Substitutions in a minibinder against a DUF4272 domain-containing protein

The target is a DUF4272 domain-containing protein from Bacillales.

Target sequence: MKSTKNRKKKSEKILKTLKVPINKHLPLTENEEEVSLRTKEEIINRIISLAIVSAKAMEAPPEKIDEFIERYNANELFTEEEQKFLMKKHLNQNELIQYSWKLECIWLLLWSVNLIPDIDVPADTCNAEYVFETVFLHSKQELLDKSTLKPTSDILDSLDFIYRAHWAVREAQINHLEVPSSLDEGVVYERHYTLNWLVNYMDQEWEEISTDT

Starting binder sequence: MRSSRRSKSGLSAAERLKARLRAFIEHWEKILSGEADYPVSPFFYDPDGDDEEIREVALEQIARLRERLAEFD

All structures and binding effects described here are predicted by computation, not measured.

When L17A+F24L+R64E is applied in the first trial, contact with the target should weaken. The variant cannot be placed reliably, so only the original contacts offer clues. Binder L17 rests on target L96 and I97, F24 on target M58, E129 and F132, and R64 forms a salt bridge with target E59. Two hydrophobic side chains shrink and a charge reverses, and any of these could explain the loss.

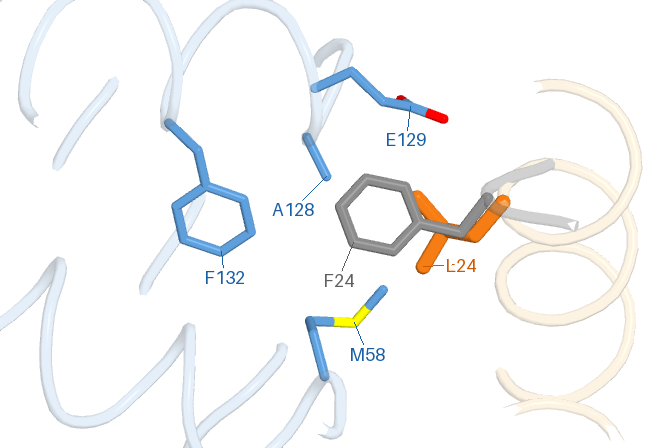
F24L, laid onto the earlier pose beside target M58, A128, E129 and F132, with the old side chain gray, the new one orange and target residues blue. Throughout, dashed lines are the polar contacts of just the one model drawn; the text follows the consensus of the predictions, so the two can differ.

Under F24L+H27D+F43H, predicted affinity goes down, again without a dependable pose. Binder F43 ordinarily sits among target A55, A60, F68, F132 and F136, a nonpolar patch that probably suits histidine less well. H27D also puts an acid where the binder meets target E129. The starting design remains the running best.

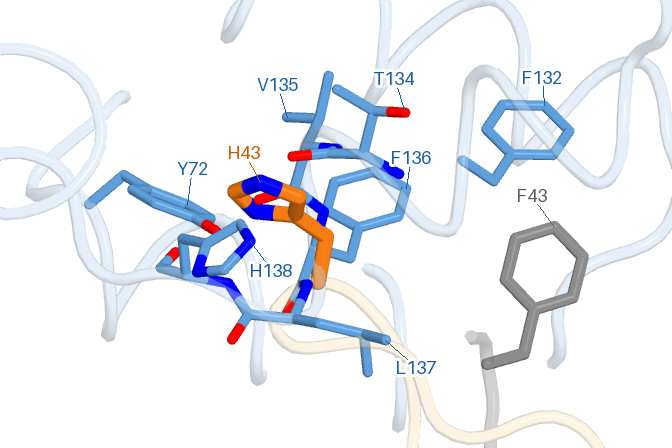
F43H, laid onto the earlier pose near target F132, V135, F136 and L137.

Predicted affinity after L65I stands above that of the running best, and the substitution is kept. Both isomers lie against target E59, but binder Q61 now makes a hydrogen bond to that residue's backbone. The differently branched side chain may subtly adjust how the third helix sits.

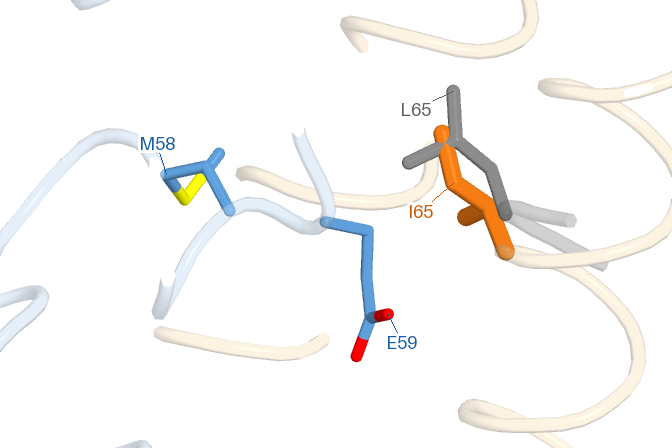
L65I beside target M58 and E59.

Once R6K+F24T+R64Q is introduced, the modelled interaction weakens sharply, and no trustworthy pose emerges. Threonine is probably too small to cover the surface under binder F24, and glutamine cannot reproduce the salt bridge from R64 to target E59. Binder R6 had a backbone hydrogen bond to target E185, whose fate is unknown.

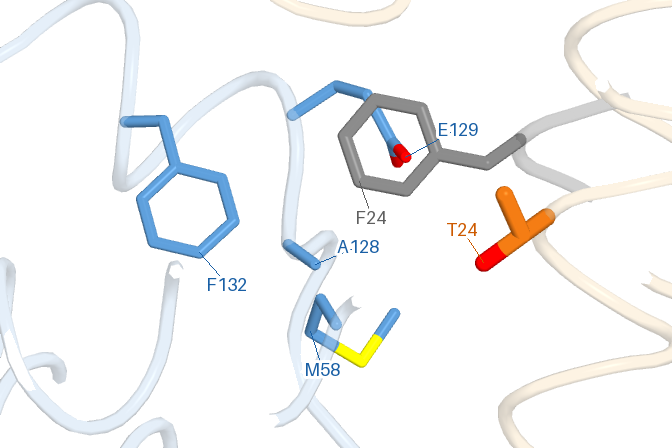
F24T beside target M58, A128, E129 and F132.

When S3D+F43K+F44V is applied, contact should weaken greatly, and the binder's position becomes uncertain. Binder S3 and F44 only graze the target, whereas F43 nestles against target A55, A60, F132 and F136. A charged lysine in that hydrophobic patch is the likeliest cause, though it is not tested alone.

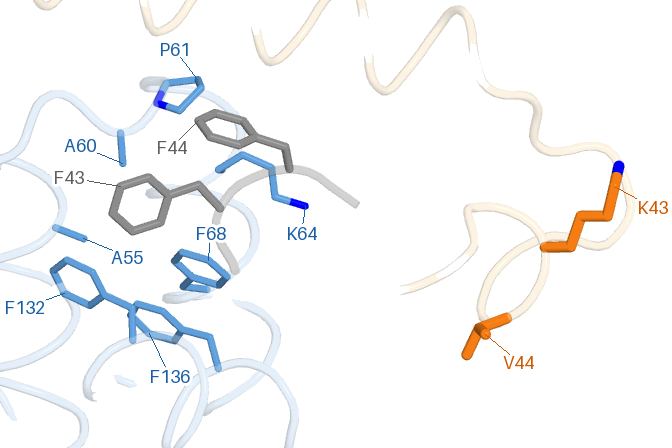
F43K+F44V, laid onto the earlier pose near target A55, A60, P61, K64, F68, F132 and F136.

Under S3L+R5E+H27S, predicted affinity goes up markedly, and all three are carried forward. Binder positions 3 and 5 give up their faint contacts, while S27 keeps the histidine's hydrogen bond to target E129 with less bulk. Elsewhere, binder A13 gains a backbone hydrogen bond to target W101, and R16 reaches target T125. The second helix may be better seated, but these contacts do not readily explain so large a gain.

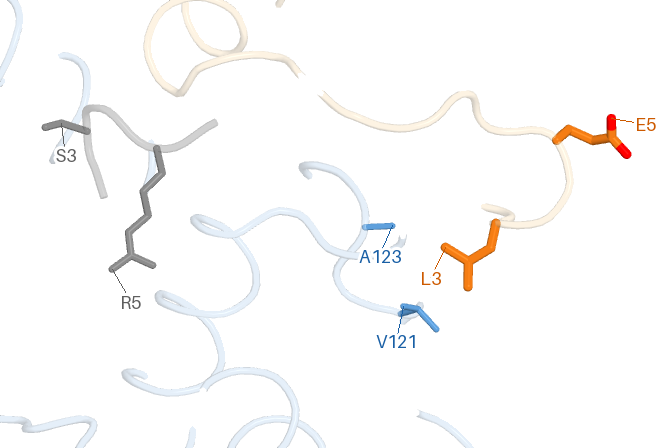
S3L+R5E near target V121 and A123, with the old binder laid onto the new pose.

Predicted affinity after R16Q+F24H+P42N stands far below that of the running best, and the binder shifts. Its Q16 still touches target W101 and T125 but lacks the arginine's salt bridges to D124 and D184. H24 only brushes target M58 and E129, and position 42 moves from target E129 to E133. Lost charge pairing and lost hydrophobic cover are both plausible causes.

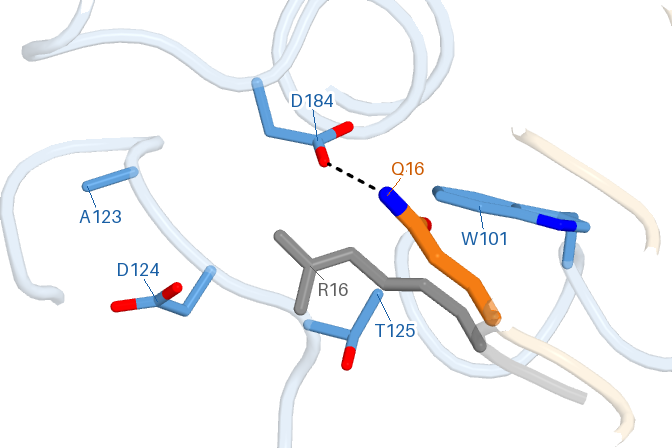
R16Q beside target W101, D124, T125 and D184.

Once A13Y+R20V+P42Y is introduced, the predicted interaction weakens severely, leaving no reliable pose. Binder R20 lies along target M58, L103 and T125, pairs with E104 and hydrogen-bonds to the backbone of C126. Valine has neither the reach nor the polar groups for this. The tyrosines might also crowd target W101 and E129, which binder A13 and P42 already touch.

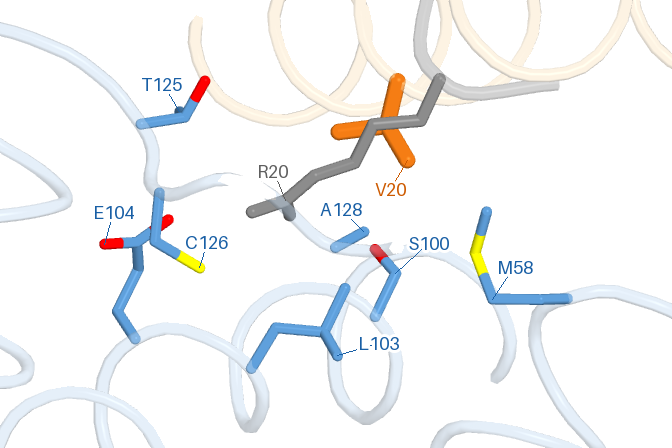
R20V among target M58, L103, E104, T125 and C126.

When L17M+F24N+Q61I is applied, contact should weaken substantially, and the pose is unresolved. Methionine preserves the nonpolar character of binder position 17, facing target L96 and I97. The other changes look more disruptive: asparagine replaces the F24 ring with a small amide, and isoleucine lacks the polar side chain with which binder Q61 can bond to the backbone of target E59.

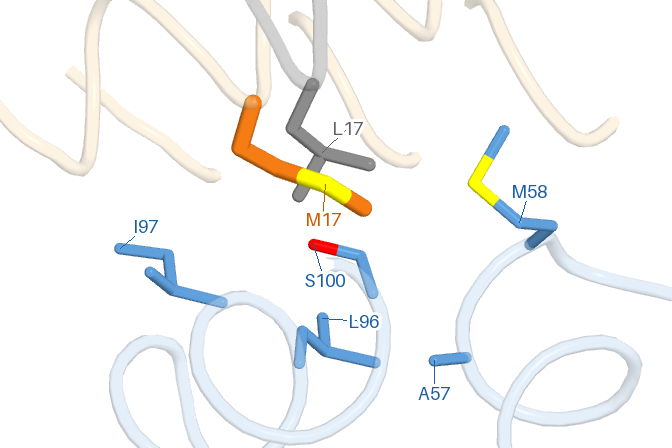
L17M beside target M58, L96, I97 and S100.

Under M1P+L21Y+V57F, predicted affinity goes up, giving a new running best. Binder Y21 keeps the leucine's contact with target M58 and adds a hydrogen bond to the backbone of target A57. Binder F57 reaches target P61 and K64, which valine did not, while position 1 stays free. Binder V40 also meets target L137, and R64 bonds to the backbone of target E59. The longer reach of the two aromatics plausibly helps, though neither is isolated.

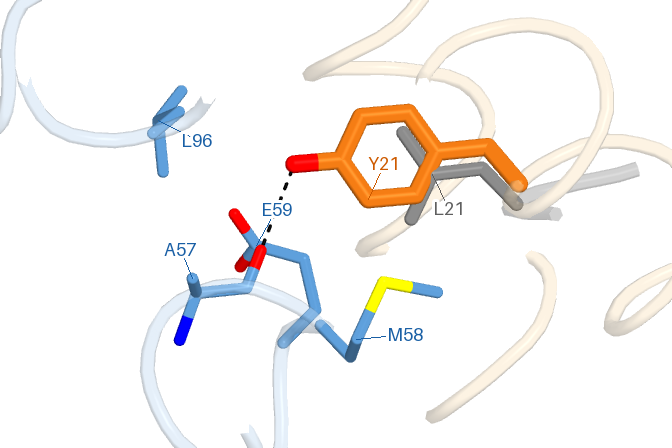
L21Y beside target A57, M58, E59 and L96.

Predicted affinity after I65L stands about level with that of the running best, so isoleucine stays. Leucine still lies against target E59, although binder F57 loses touch with target K64. The earlier advantage of isoleucine therefore seems to depend on the surrounding sequence.

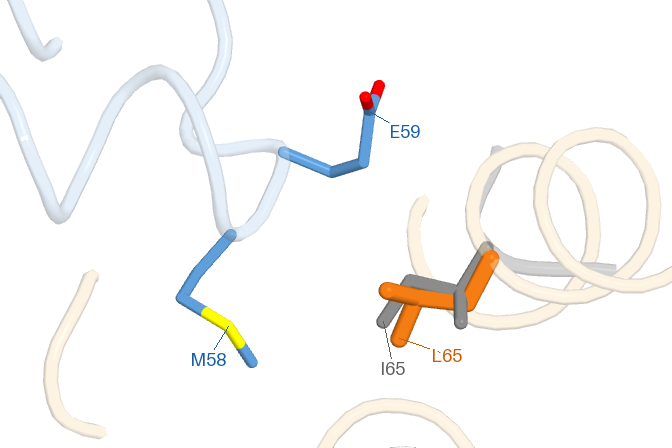
I65L beside target M58 and E59.

Once R2P is introduced, the modelled interaction persists essentially unaltered, and the substitution is not kept. Binder P2 meets target Y189, where the arginine had no lasting contact, and P1 settles against target W101, G186 and Y189. Binder V40 meanwhile leaves target L137. The new terminal contacts bring no evident net benefit.

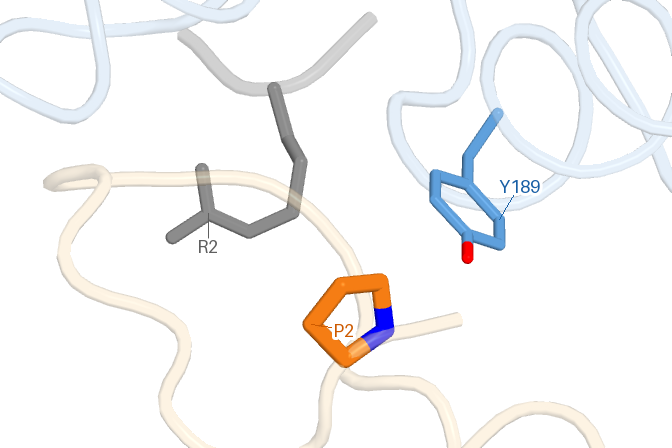
R2P beside target Y189, with the old binder laid onto the new pose.

When F24R+P42V+E71Y is applied, contact should weaken drastically, and no convincing pose is found. Binder E71 has no steady partner, and P42 rests on target E129. Arginine at position 24 could in principle pair with E129, but it would bring charge onto target M58, A128 and F132, which probably prefer the phenyl ring.

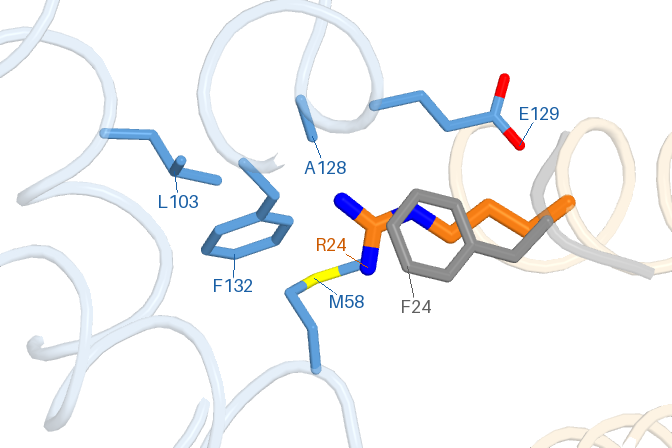
F24R, laid onto the earlier pose near target M58, L103, A128, E129 and F132.

Under A13P+R16Q+V40K, predicted affinity goes up, and the set is adopted. Binder P13 retains alanine's contact and backbone hydrogen bond with target W101, and proline often suits the start of a helix. K40 leaves target L137 and skims E129 and E133. Binder Y45 gains target F68 and F132, and Y21 gains target E59, which may outweigh R20's lost contact with target T125. Q16 again forfeits the salt bridges to target D124 and D184, so these appear dispensable, casting more suspicion on its companions in the earlier R16Q trial.

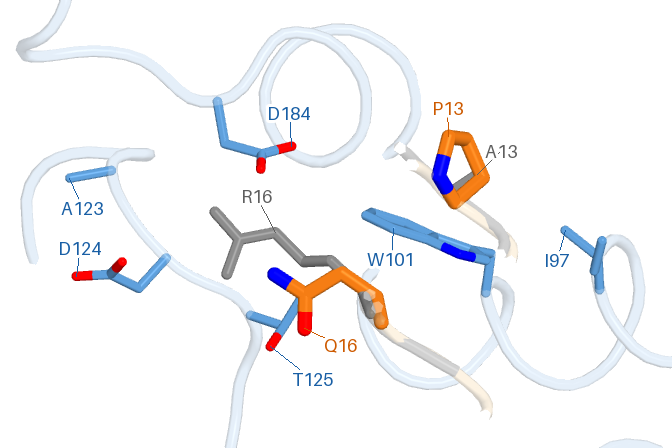
R16Q+A13P near target I97, W101, D124, T125 and D184.

Predicted affinity after K40L+F57V+R68Y stands far below that of the running best. Binder L40 regains target L137, but V57 falls short of target P61 and K64. Y68 still touches target E59 and L96, yet loses the arginine's salt bridge to E59 and hydrogen bond to the L91 backbone. Binder Y45 also leaves target F68 and F132, and P13 loses its bond to target W101. The loosening seems too widespread for one recovered contact to offset.

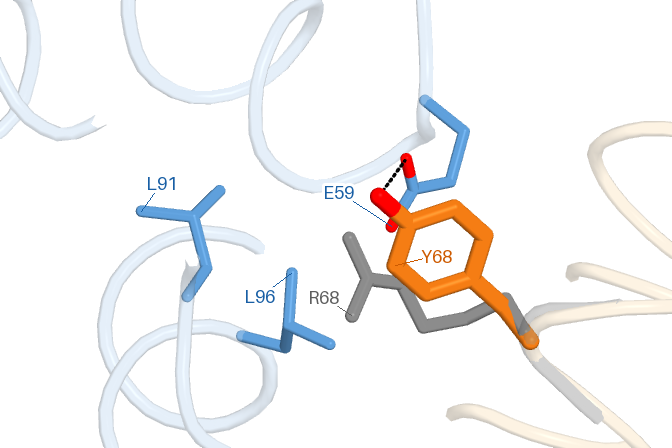
R68Y beside target E59, L91 and L96.

Once R2P+S7N+S41L is introduced, the predicted interaction persists much as before, and the running best is retained. Binder positions 2 and 41 make no lasting contact in either form, and N7 merely grazes target D124. Their place outside the main interface probably explains the indifference.

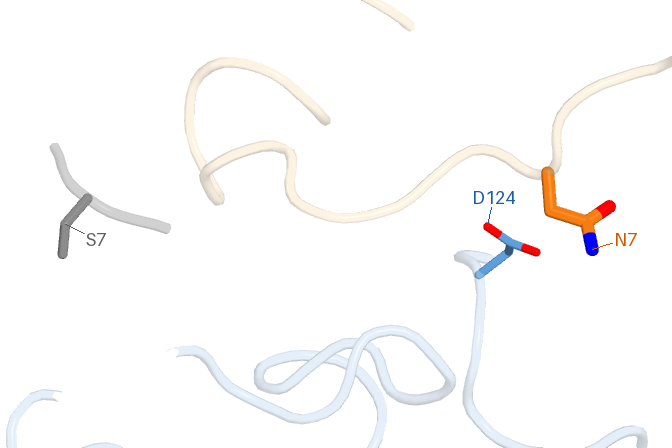
S7N near target D124, with the old binder laid onto the new pose.

When F24E+P39F+K40P is applied, contact should weaken greatly. Binder E24 keeps only a faint touch on target M58, while F39 and P40 offer little. The binder shifts: its P42 finds target K64, F132 and E133, but P13 and R20 lose hydrogen bonds to target W101 and S100, and Q16 leaves T125. An acid replacing the ring beside target E129 plausibly unseats the second helix, though the altered loop may contribute.

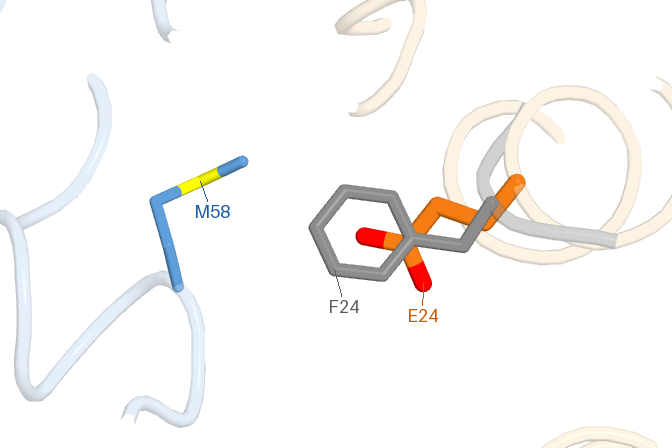
F24E beside target M58, with the old binder laid onto the new pose.

Under Y45M+R64Y+I65T, predicted affinity goes down steeply. Binder Y45 covers target F68, F132, E133, F136 and L137, whereas methionine only brushes K64. Y64 loses the arginine's salt bridge and hydrogen bond to target E59, and T65 scarcely reaches that residue. Binder E60 no longer sits near the like-charged target E63, but that relief is apparently small beside the losses.

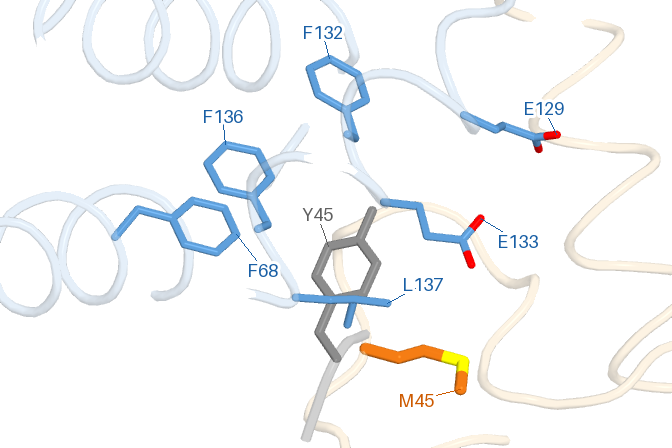
Y45M among target F68, E129, F132, E133, F136 and L137.

The best design overall carries M1P+S3L+R5E+A13P+R16Q+L21Y+H27S+V40K+V57F+L65I. It is predicted to bind far better than the starting design, with a confidently modelled interface.

Final binder sequence: PRLSERSKSGLSPAEQLKARYRAFIESWEKILSGEADYPKSPFFYDPDGDDEEIREFALEQIARIRERLAEFD

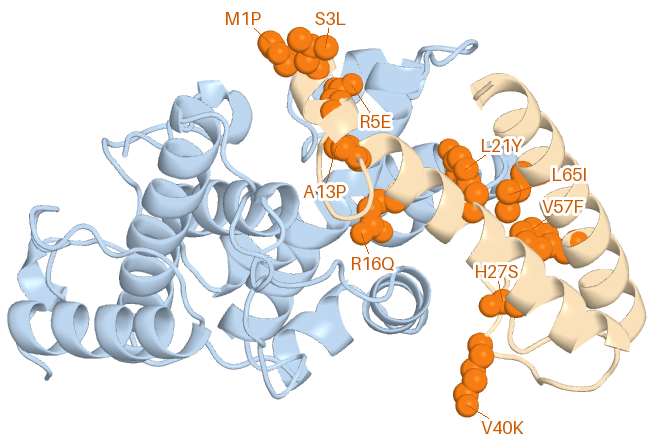
The whole final complex, with the target pale blue, the binder pale orange and side chains that differ from the start as orange spheres.

The predictions favor aromatic cover of the target's hydrophobic surface: binder F24 over target M58, A128 and F132, and binder F43 and Y45 around target F68 and F132. Every trial replacing one of these rings fares worse, although always alongside other substitutions. Binder Y21 and F57 extend the cover toward target A57 and P61, while L17 supplies an aliphatic side chain for target L96 and I97.

Around this core, the predictions favor arginine at binder position 20 for target E104, and at 64 and 68 for target E59, supported by Q61 and by isoleucine or leucine at 65. Compact residues suit binder position 13, against target W101, and position 27, where serine bonds to target E129. Position 16 need not be charged, and positions 2, 7 and 41 appear tolerant. The changes to avoid are smaller, polar or charged replacements for the central aromatics, and removal of the arginines facing target E59 and E104.